Scientist: The target is an Smr domain-containing protein from a marine sediment metagenome, possibly just one domain of it. Our nanobody sits on a mostly helical site.

Target: MISKDYHGYPLNDAIDDLNRIIGEVRMSGRAEYAEFITGFGVIRAAFFSALKTYGLNPSYKIGNEGIIIVVIE

Starting nanobody: QVQLVETGGGLVQAGGSLRLSCAASGNIFGIRYMGWFRQAPGKQRELVAAILYNSITVYADSVKGRFTISRDNTKGSVYLQMNSLKPEDTAVYYCAAVQKGPSGNKTRYWGRGTQVTVSS

Predicted complex (target, then binder):
């Protein structure tokens, strides 16, 4: 399981870190459940869009929509 | 079974450039992702760059702006253009490929590696 909090990140740094995580998981050949703590602003919107572009199926965590959940594969 | 063969390594002065190539052969159907890792003496093997589905690329922070990964879909080859090389880029560079089988299982394959040495 991957869990990371992006509070306080500049948007570009957060996106760079997301890309690194996706690359590492995909190049491992394994699937990983991830929770990305993004809040409710620009990072959340950018992460959701980026994850869809990777062909993944993100959703918002029930009870806390400041968290994006996804299985990375 | 997939076989990966790296070429293009060697000795280069700091500030110079090298281009690595990786050729995949064997049962290559279902290769989804390809990329480059490197391992310096006494360090863990680390991801350098990957090309993911739909030509999306990712890079380690230490190589952004200097290295470029690319793919030739007609040949099933992947390349790493390395510019502005530094002594800390000295490592064995390994090609890796991730293949999705008919059952959905994924298998990672490694090349034998190619030495890159950057002198000051």
């Amino acid at each position: 399981m991957i869990s990371k909090d992006y509070h306080g990140y500049p948007l570009n740094d957060a996106i760079d870190d997301l890309n690194r995580i996706i690359g590492e998981v995909r190049m491992s050949g394994r699937a990983e459940y991830a929770e990305f703590i993004t809040g409710f602003g620009v990072i959340r919107a950018a992460f959701f869009s980026a994850l869809k572009t990777y062909g993944l199926n993100p959703s918002y965590k029930i009870g806390n929509e400041g968290i994006i959940i996804v299985v990375i594969e | 079974q997939v076989q990966l063969v790296e070429t293009g390594g060697g000795l280069v002065q700091a500030g110079g450039s090298l281009r690595l190539s990786c050729a995949a052969s064997g049962n290559i159907f279902g290769i989804r992702y390809m990329g480059w890792f490197r391992q310096a003496p006494g360090k863990q093997r680390e991801l350098v760059a990957a090309i993911l589905y739909n030509s999306i690329t990712v890079y380690a922070d230490s190589v952004k702006g200097r290295f470029t990964i690319s793919r030739d879909n007609t040949k099933g080859s992947v390349y790493l253009q390395m510019n502005s090389l530094k002594p800390e880029d000295t490592a064995v560079y390994y090609c890796a490929a991730v293949q999705k089988g008919p059952s959905g299982n994924k298998t990672r394959y490694w090349g034998r590696g190619t030495q890159v040495t950057v002198s000051s």

Colleague: All structures and outcomes here are computed, and none is measured. Numbering runs sequentially along each chain. Binder Phe37, Leu47, Ala50 and Val98 surround target Met27. Binder Tyr33 hydrogen-bonds to target Arg26 and the Glu73 backbone, while binder Lys64 and Lys106 form salt bridges with target Asp16 and Glu73, respectively.

Scientist: What happens with binder edits of isoleucine in place of Arg32, phenylalanine in place of Leu52 and glutamine in place of Arg108?

Colleague: That is predicted to bind better and becomes the current lead. In CDR2, Phe52 keeps contact with target Arg26 and Tyr54, plausible partners for a flat ring, but loses Ile22. Gln108 preserves the hydrogen bond to target Met27's backbone, and position 32 makes no lasting contact. No single edit can take the credit.

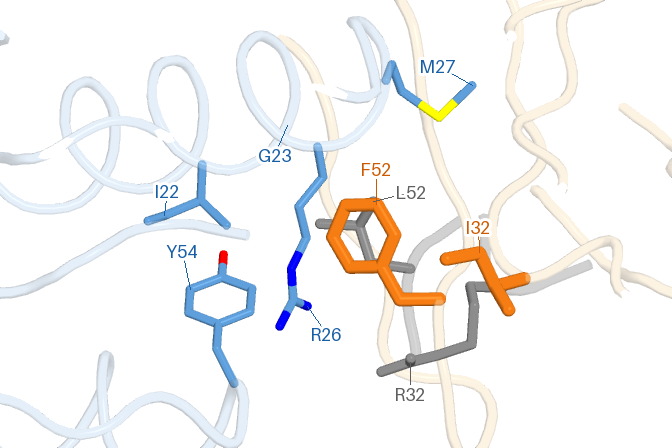
Phe52 and Ile32 are shown with target Arg26 and Tyr54, with old side chains gray, new ones orange and target residues blue. Only one of the repeated predictions is pictured each time, with dashes for its possible hydrogen bonds; the text goes by what most predictions agree on, which may be fewer bonds.

Scientist: Glutamine in place of both Tyr33 and Met34, tyrosine in place of Phe52, and valine in place of Ile56?

Colleague: Predicted binding is far worse, with no reliable pose, so new contacts are unknown. Losing Tyr33's ring against target Arg26 could contribute, as could adding a hydroxyl at 52.

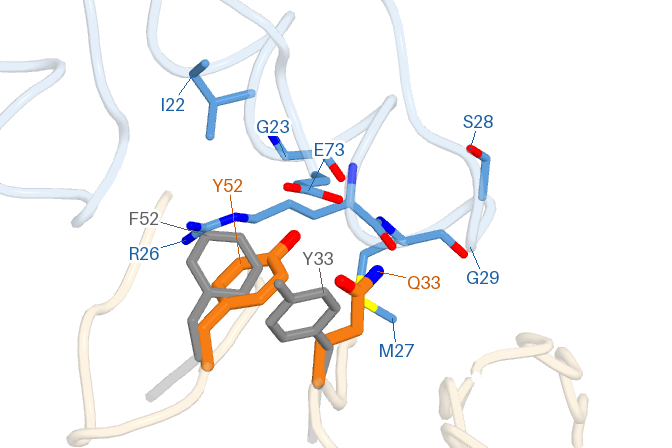
Tyr52 and Gln33 are overlaid on the earlier pose, with target Arg26 and Glu73.

Scientist: Lysine in place of Ile56, isoleucine in place of Ala97 and proline in place of Val98?

Colleague: These are expected to reduce affinity sharply. The complex is too uncertain to interpret, but lysine brings charge where Ile56 met target Tyr54, and proline may distort CDR3 beside target Met27.

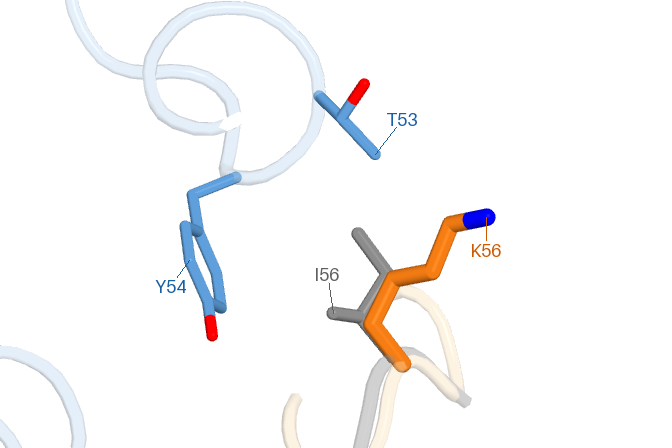
Lys56 is overlaid on the earlier pose, with target Thr53 and Tyr54.

Scientist: Leucine in place of both Ala50 and Gln108, with tryptophan in place of Phe52?

Colleague: The variant is predicted to bind much worse and lacks a convincing placement. Ala50 already touches target Met27, so leucine might crowd it, and tryptophan needs extra room near target Arg26.

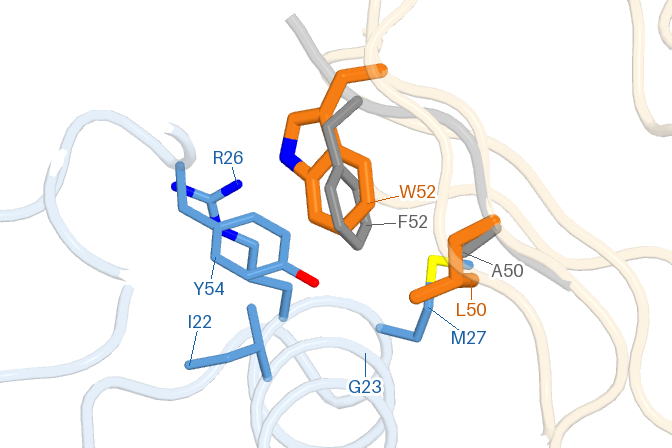
Trp52 and Leu50 are overlaid on the earlier pose, with target Arg26, Met27 and Tyr54.

Scientist: Asparagine in place of Ile56, methionine in place of Val58 and phenylalanine in place of Ala97?

Colleague: Predicted binding is about unchanged, so the current lead stays. Asn56 only grazes target Thr53 and Tyr54, Met58 keeps target Asn19 but loses Tyr54, and Phe97 makes no lasting contact. Binder Leu47 gains contact with target Met27, perhaps compensating.

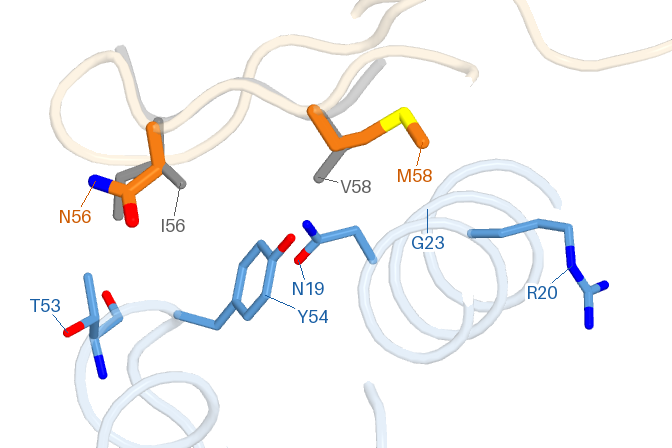
Met58 and Asn56 appear with target Asn19, Thr53 and Tyr54.

Scientist: Tryptophan in place of both Gly35 and Val98, and aspartate in place of Lys106?

Colleague: Expected affinity falls steeply, and no dependable pose emerges. Gly35 and Val98 border target Met27, where large rings may not fit. Aspartate could also repel target Glu73.

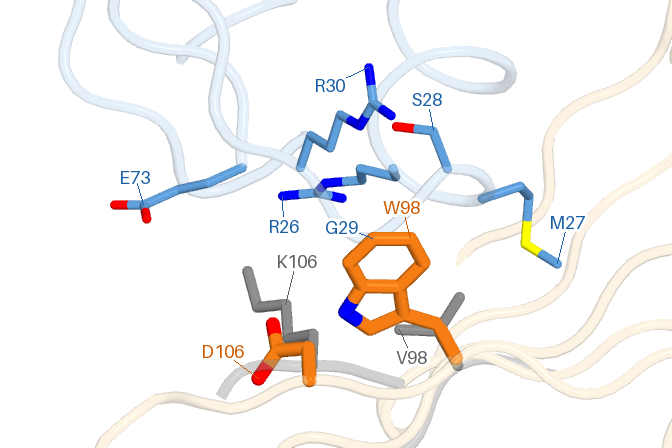
Trp98 and Asp106 are overlaid on the earlier pose, with target Met27, Gly29 and Glu73.

Scientist: Serine in place of Tyr33, leucine in place of Phe52 and glycine in place of Ser103?

Colleague: This is predicted to bind far worse. Ser33 merely brushes target Met27, giving up tyrosine's hydrogen bonds to target Arg26 and Glu73, a plausible cause. Leu52 lies against target Gly23, Arg26 and Met27 but leaves Tyr54. Position 103 stays clear of the target.

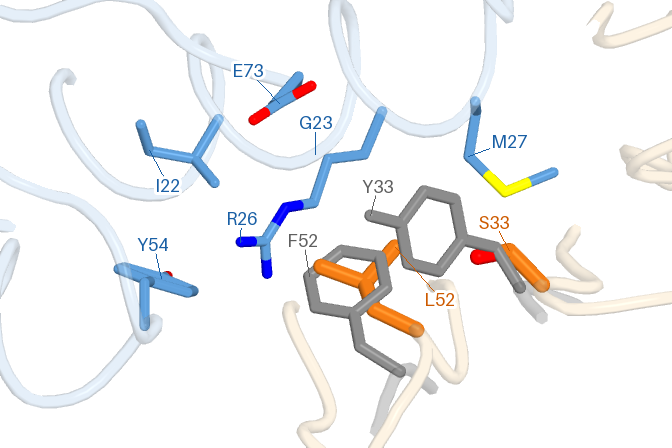
Leu52 and Ser33 appear with target Arg26, Met27 and Glu73.

Scientist: Serine in place of Tyr33, aspartate in place of Gly35, methionine in place of Phe52 and valine in place of Ile56?

Colleague: Together they are expected to reduce affinity greatly, leaving no trustworthy pose. Besides removing the rings beside target Arg26, they may bury a charge near the nonpolar target Met27.

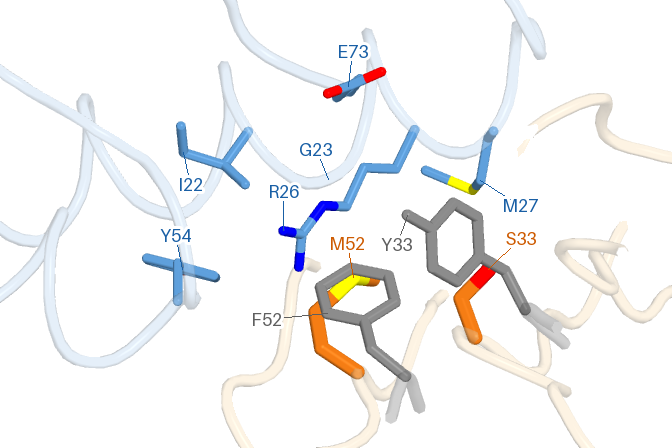
Met52 and Ser33 appear with target Arg26, Met27 and Tyr54.

Scientist: Leucine in place of each of Ala50, Ile56 and Val58?

Colleague: Binding is predicted to be much worse, with the placement unresolved. The edits are all hydrophobic, so shape may be the issue. Both trials enlarging Ala50 beside target Met27 fare badly, though neither isolates it.

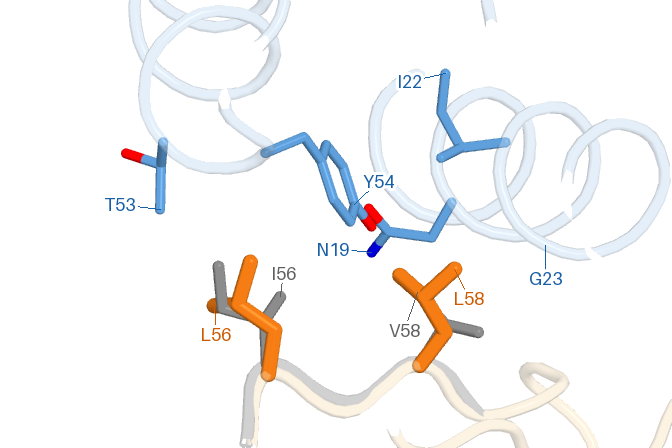
Leu58 and Leu56 are overlaid on the earlier pose, with target Asn19 and Tyr54.

Scientist: Arginine in place of Ile56, leucine in place of Val58, aspartate in place of Val98 and glutamate in place of Gln108?

Colleague: I would expect far lower affinity from the prediction, which gives no credible pose. Charges replace nonpolar side chains against target Tyr54 and Met27, and stripping water from them is probably costly.

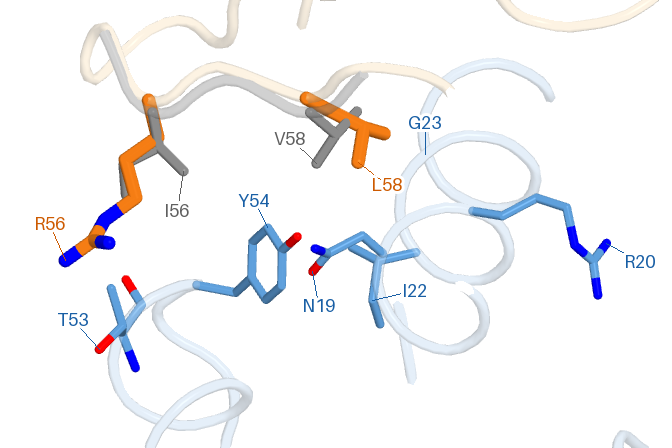
Leu58 and Arg56 are overlaid on the earlier pose, with target Asn19 and Tyr54.

Scientist: Valine in place of Gly35, aspartate in place of Phe52 and serine in place of Val58?

Colleague: That combination is predicted to bind far worse, without a settled pose. Aspartate might seem a partner for target Arg26, but it and serine remove nonpolar surface that met target Tyr54.

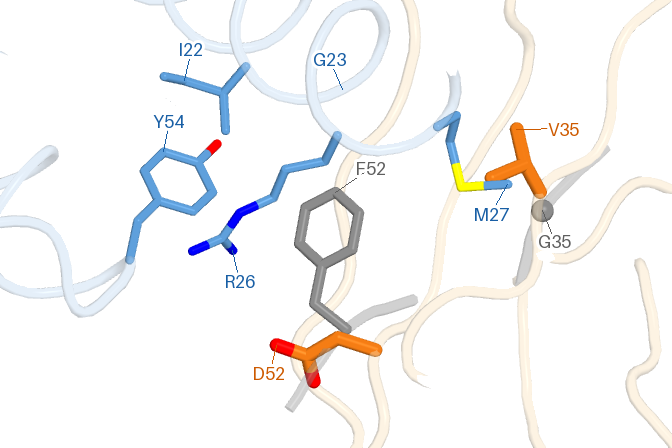
Asp52 and Val35 are overlaid on the earlier pose, with target Arg26, Met27 and Tyr54.

Scientist: Tyrosine in place of Ile56, methionine in place of Ala96 and serine in place of Val98?

Colleague: A large drop in affinity is expected, and the new contacts cannot be read. Serine probably covers target Met27 and Gly29 less well than valine, while the other edits add bulk.

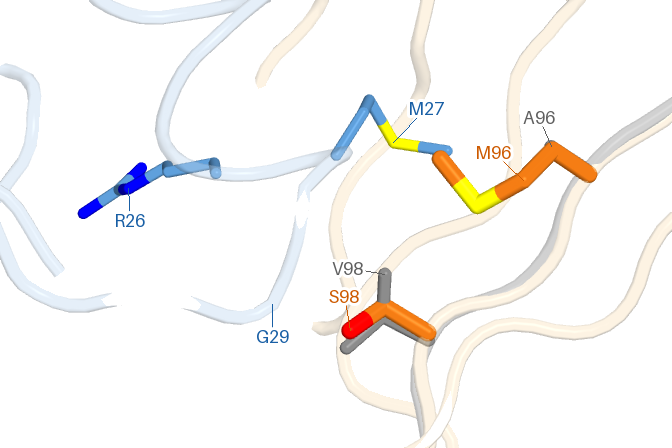
Ser98 and Met96 are overlaid on the earlier pose, with target Met27 and Gly29.

Scientist: Glutamine in place of Tyr33, tryptophan in place of Phe52 and leucine in place of Lys106?

Colleague: It is predicted to bind much worse, with no clear docking position. Both partners of target Arg26 change together, and the positive charge near target Glu73 disappears, so the cause is ambiguous.

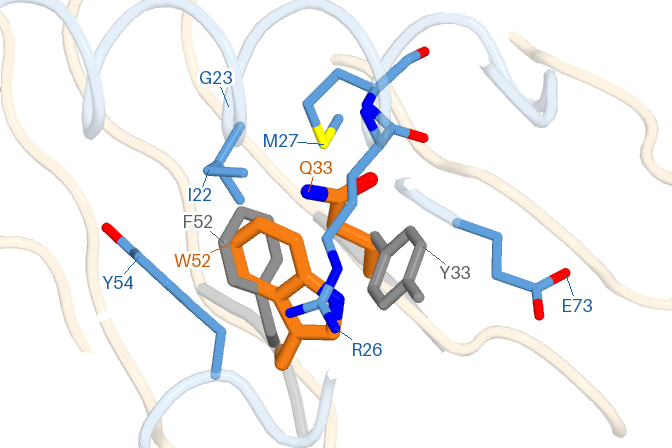
Trp52 and Gln33 are overlaid on the earlier pose, with target Arg26 and Glu73.

Scientist: Isoleucine in place of Tyr33, leucine in place of Val58 and glutamine in place of Ala97?

Colleague: Expected affinity is greatly reduced and the pose is doubtful. Isoleucine's side chain cannot hydrogen-bond to target Arg26. Leu58 also recurs in poor variants, though always with other edits.

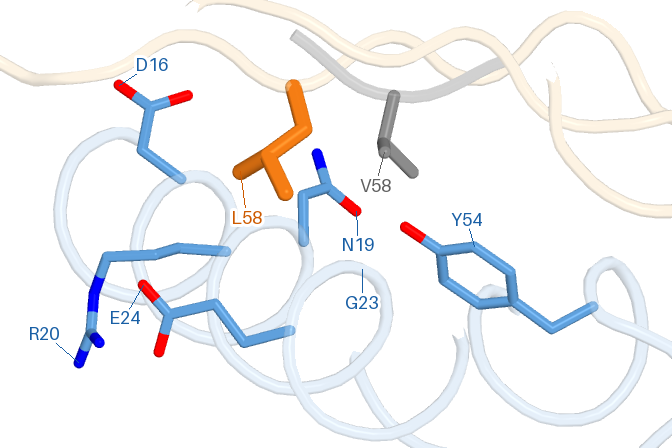
Leu58 appears with target Asn19, Arg20 and Tyr54.

Scientist: Serine in place of Tyr53, phenylalanine in place of Val58 and tyrosine in place of Ser103?

Colleague: These edits are expected to enhance affinity, giving a new current lead. Phe58 keeps target Asn19 and trades Tyr54 for Arg20, whose flat charged group can suit a ring. Binder Leu47 regains target Met27. Positions 53 and 103 make no lasting contact, though indirect effects remain possible.

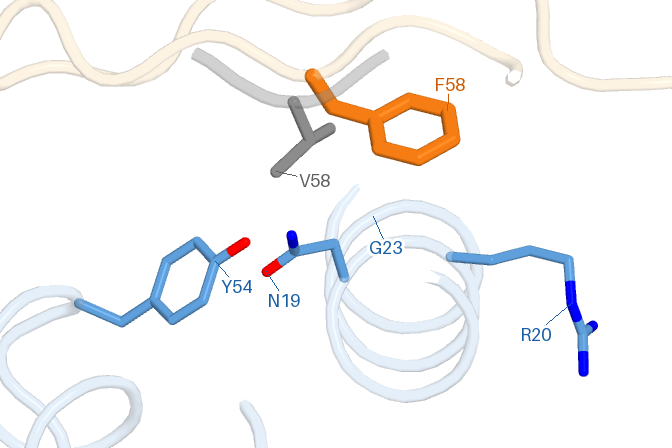
Phe58 appears with target Asn19, Arg20 and Tyr54.

Scientist: Leucine in place of Phe52, tyrosine in place of Phe58 and isoleucine in place of Val98?

Colleague: The variant is predicted to bind about equally well, so the current lead stands. Tyr58 retains target Asn19 and Arg20, and Ile98 retains Met27 and Gly29. Leu52 loses target Tyr54 but meets Gly23 and Met27 and adds a backbone hydrogen bond with Arg26. Its tolerance here casts more suspicion on the earlier Ser33.

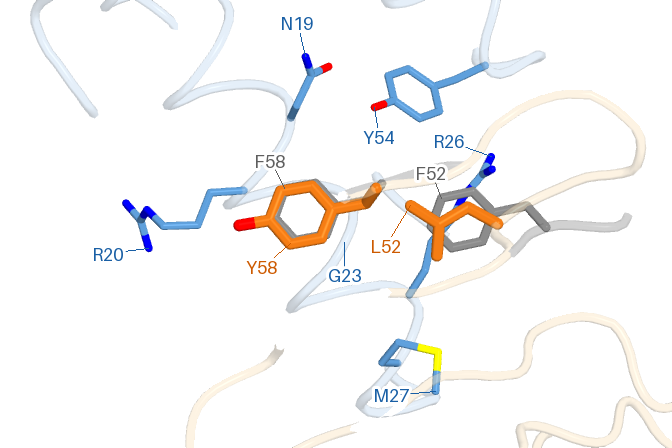
Leu52 and Tyr58 appear with target Asn19, Arg20 and Arg26.

Scientist: Phenylalanine in place of Ile56, methionine in place of Ala96, histidine in place of Lys106 and arginine in place of Gln108?

Colleague: Far worse binding is predicted, with no firm pose. Mostly neutral histidine would weaken the current lead's salt bridge from Lys106 to target Glu73, but added bulk at 56 or 96 could matter more.

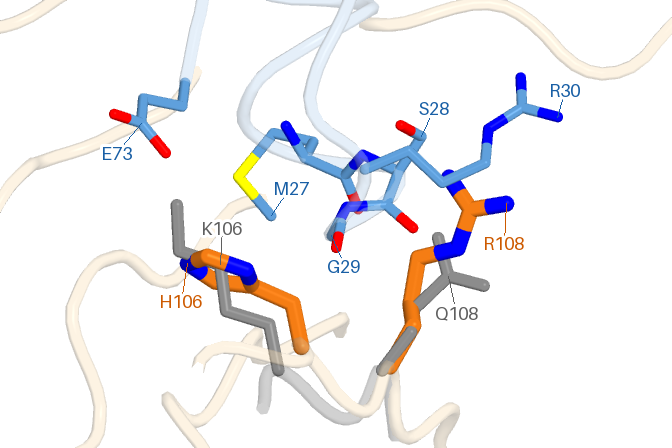
His106 and Arg108 are overlaid on the earlier pose, with target Met27, Gly29 and Glu73.

Scientist: Asparagine in place of Tyr33, aspartate in place of Asn54, leucine in place of Ile56 and valine in place of Phe58?

Colleague: This is predicted to bind better and becomes the current lead. Asn33 gives up tyrosine's contacts but hydrogen-bonds to target Arg26's backbone, perhaps because its short amide has the right reach. Leu56 adds target Thr53 to Tyr54, Val58 trades target Arg20 for Tyr54, and binder Phe52 gains target Ile22. Asp54 makes no lasting contact. The gain comes despite losing the Lys106 salt bridge and Leu47's contact with target Met27, and no edit is isolated.

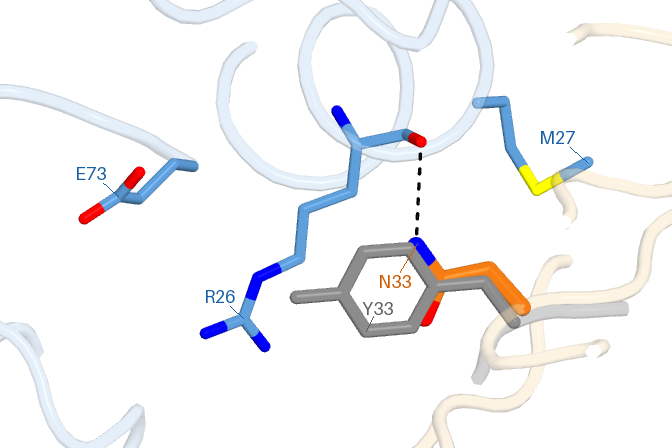
Asn33 appears with target Arg26, Met27 and Glu73.

Scientist: Which design is best overall?

Colleague: That one, which is predicted to bind far better than the start, with a confidently modelled interface. It carries Ile32, Asn33, Phe52, Ser53, Asp54, Leu56, Tyr103 and Gln108.

Final nanobody: QVQLVETGGGLVQAGGSLRLSCAASGNIFGIINMGWFRQAPGKQRELVAAIFSDSLTVYADSVKGRFTISRDNTKGSVYLQMNSLKPEDTAVYYCAAVQKGPYGNKTQYWGRGTQVTVSS

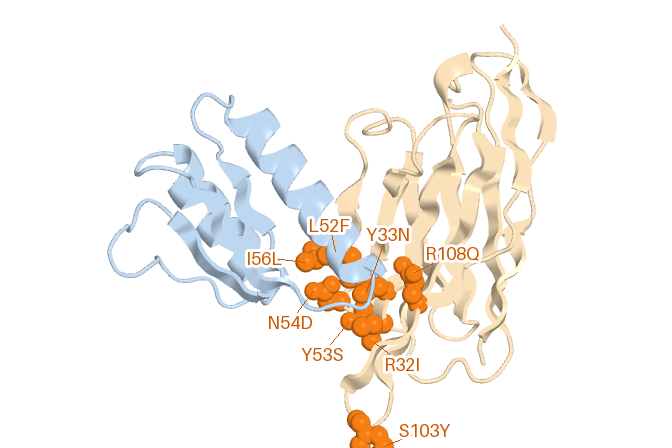
The whole final complex shows the target in pale blue, the binder in pale orange and side chains differing from the start as orange spheres.

Scientist: What does this target want from a binder?

Colleague: The predictions favor a close nonpolar fit around target Met27, from binder Phe37, a small Ala50 and valine or isoleucine at 98. They favor phenylalanine or leucine at 52 against target Arg26, leucine or isoleucine at 56 against target Tyr54, and valine or an aromatic ring at 58 against target Asn19.

Polar contacts come from asparagine or tyrosine at 33 with target Arg26, glutamine at 108 with target Met27's backbone, and binder Lys64 with target Asp16, although binder Asp61 puts a like charge nearby. The salt bridge to target Glu73 appears dispensable.

The predictions argue against enlarging binder positions 35, 50 and 96, placing charges at 52, 56 or 98, and using serine, glutamine or isoleucine at 33. Since edits always come in groups, these warnings remain inferences.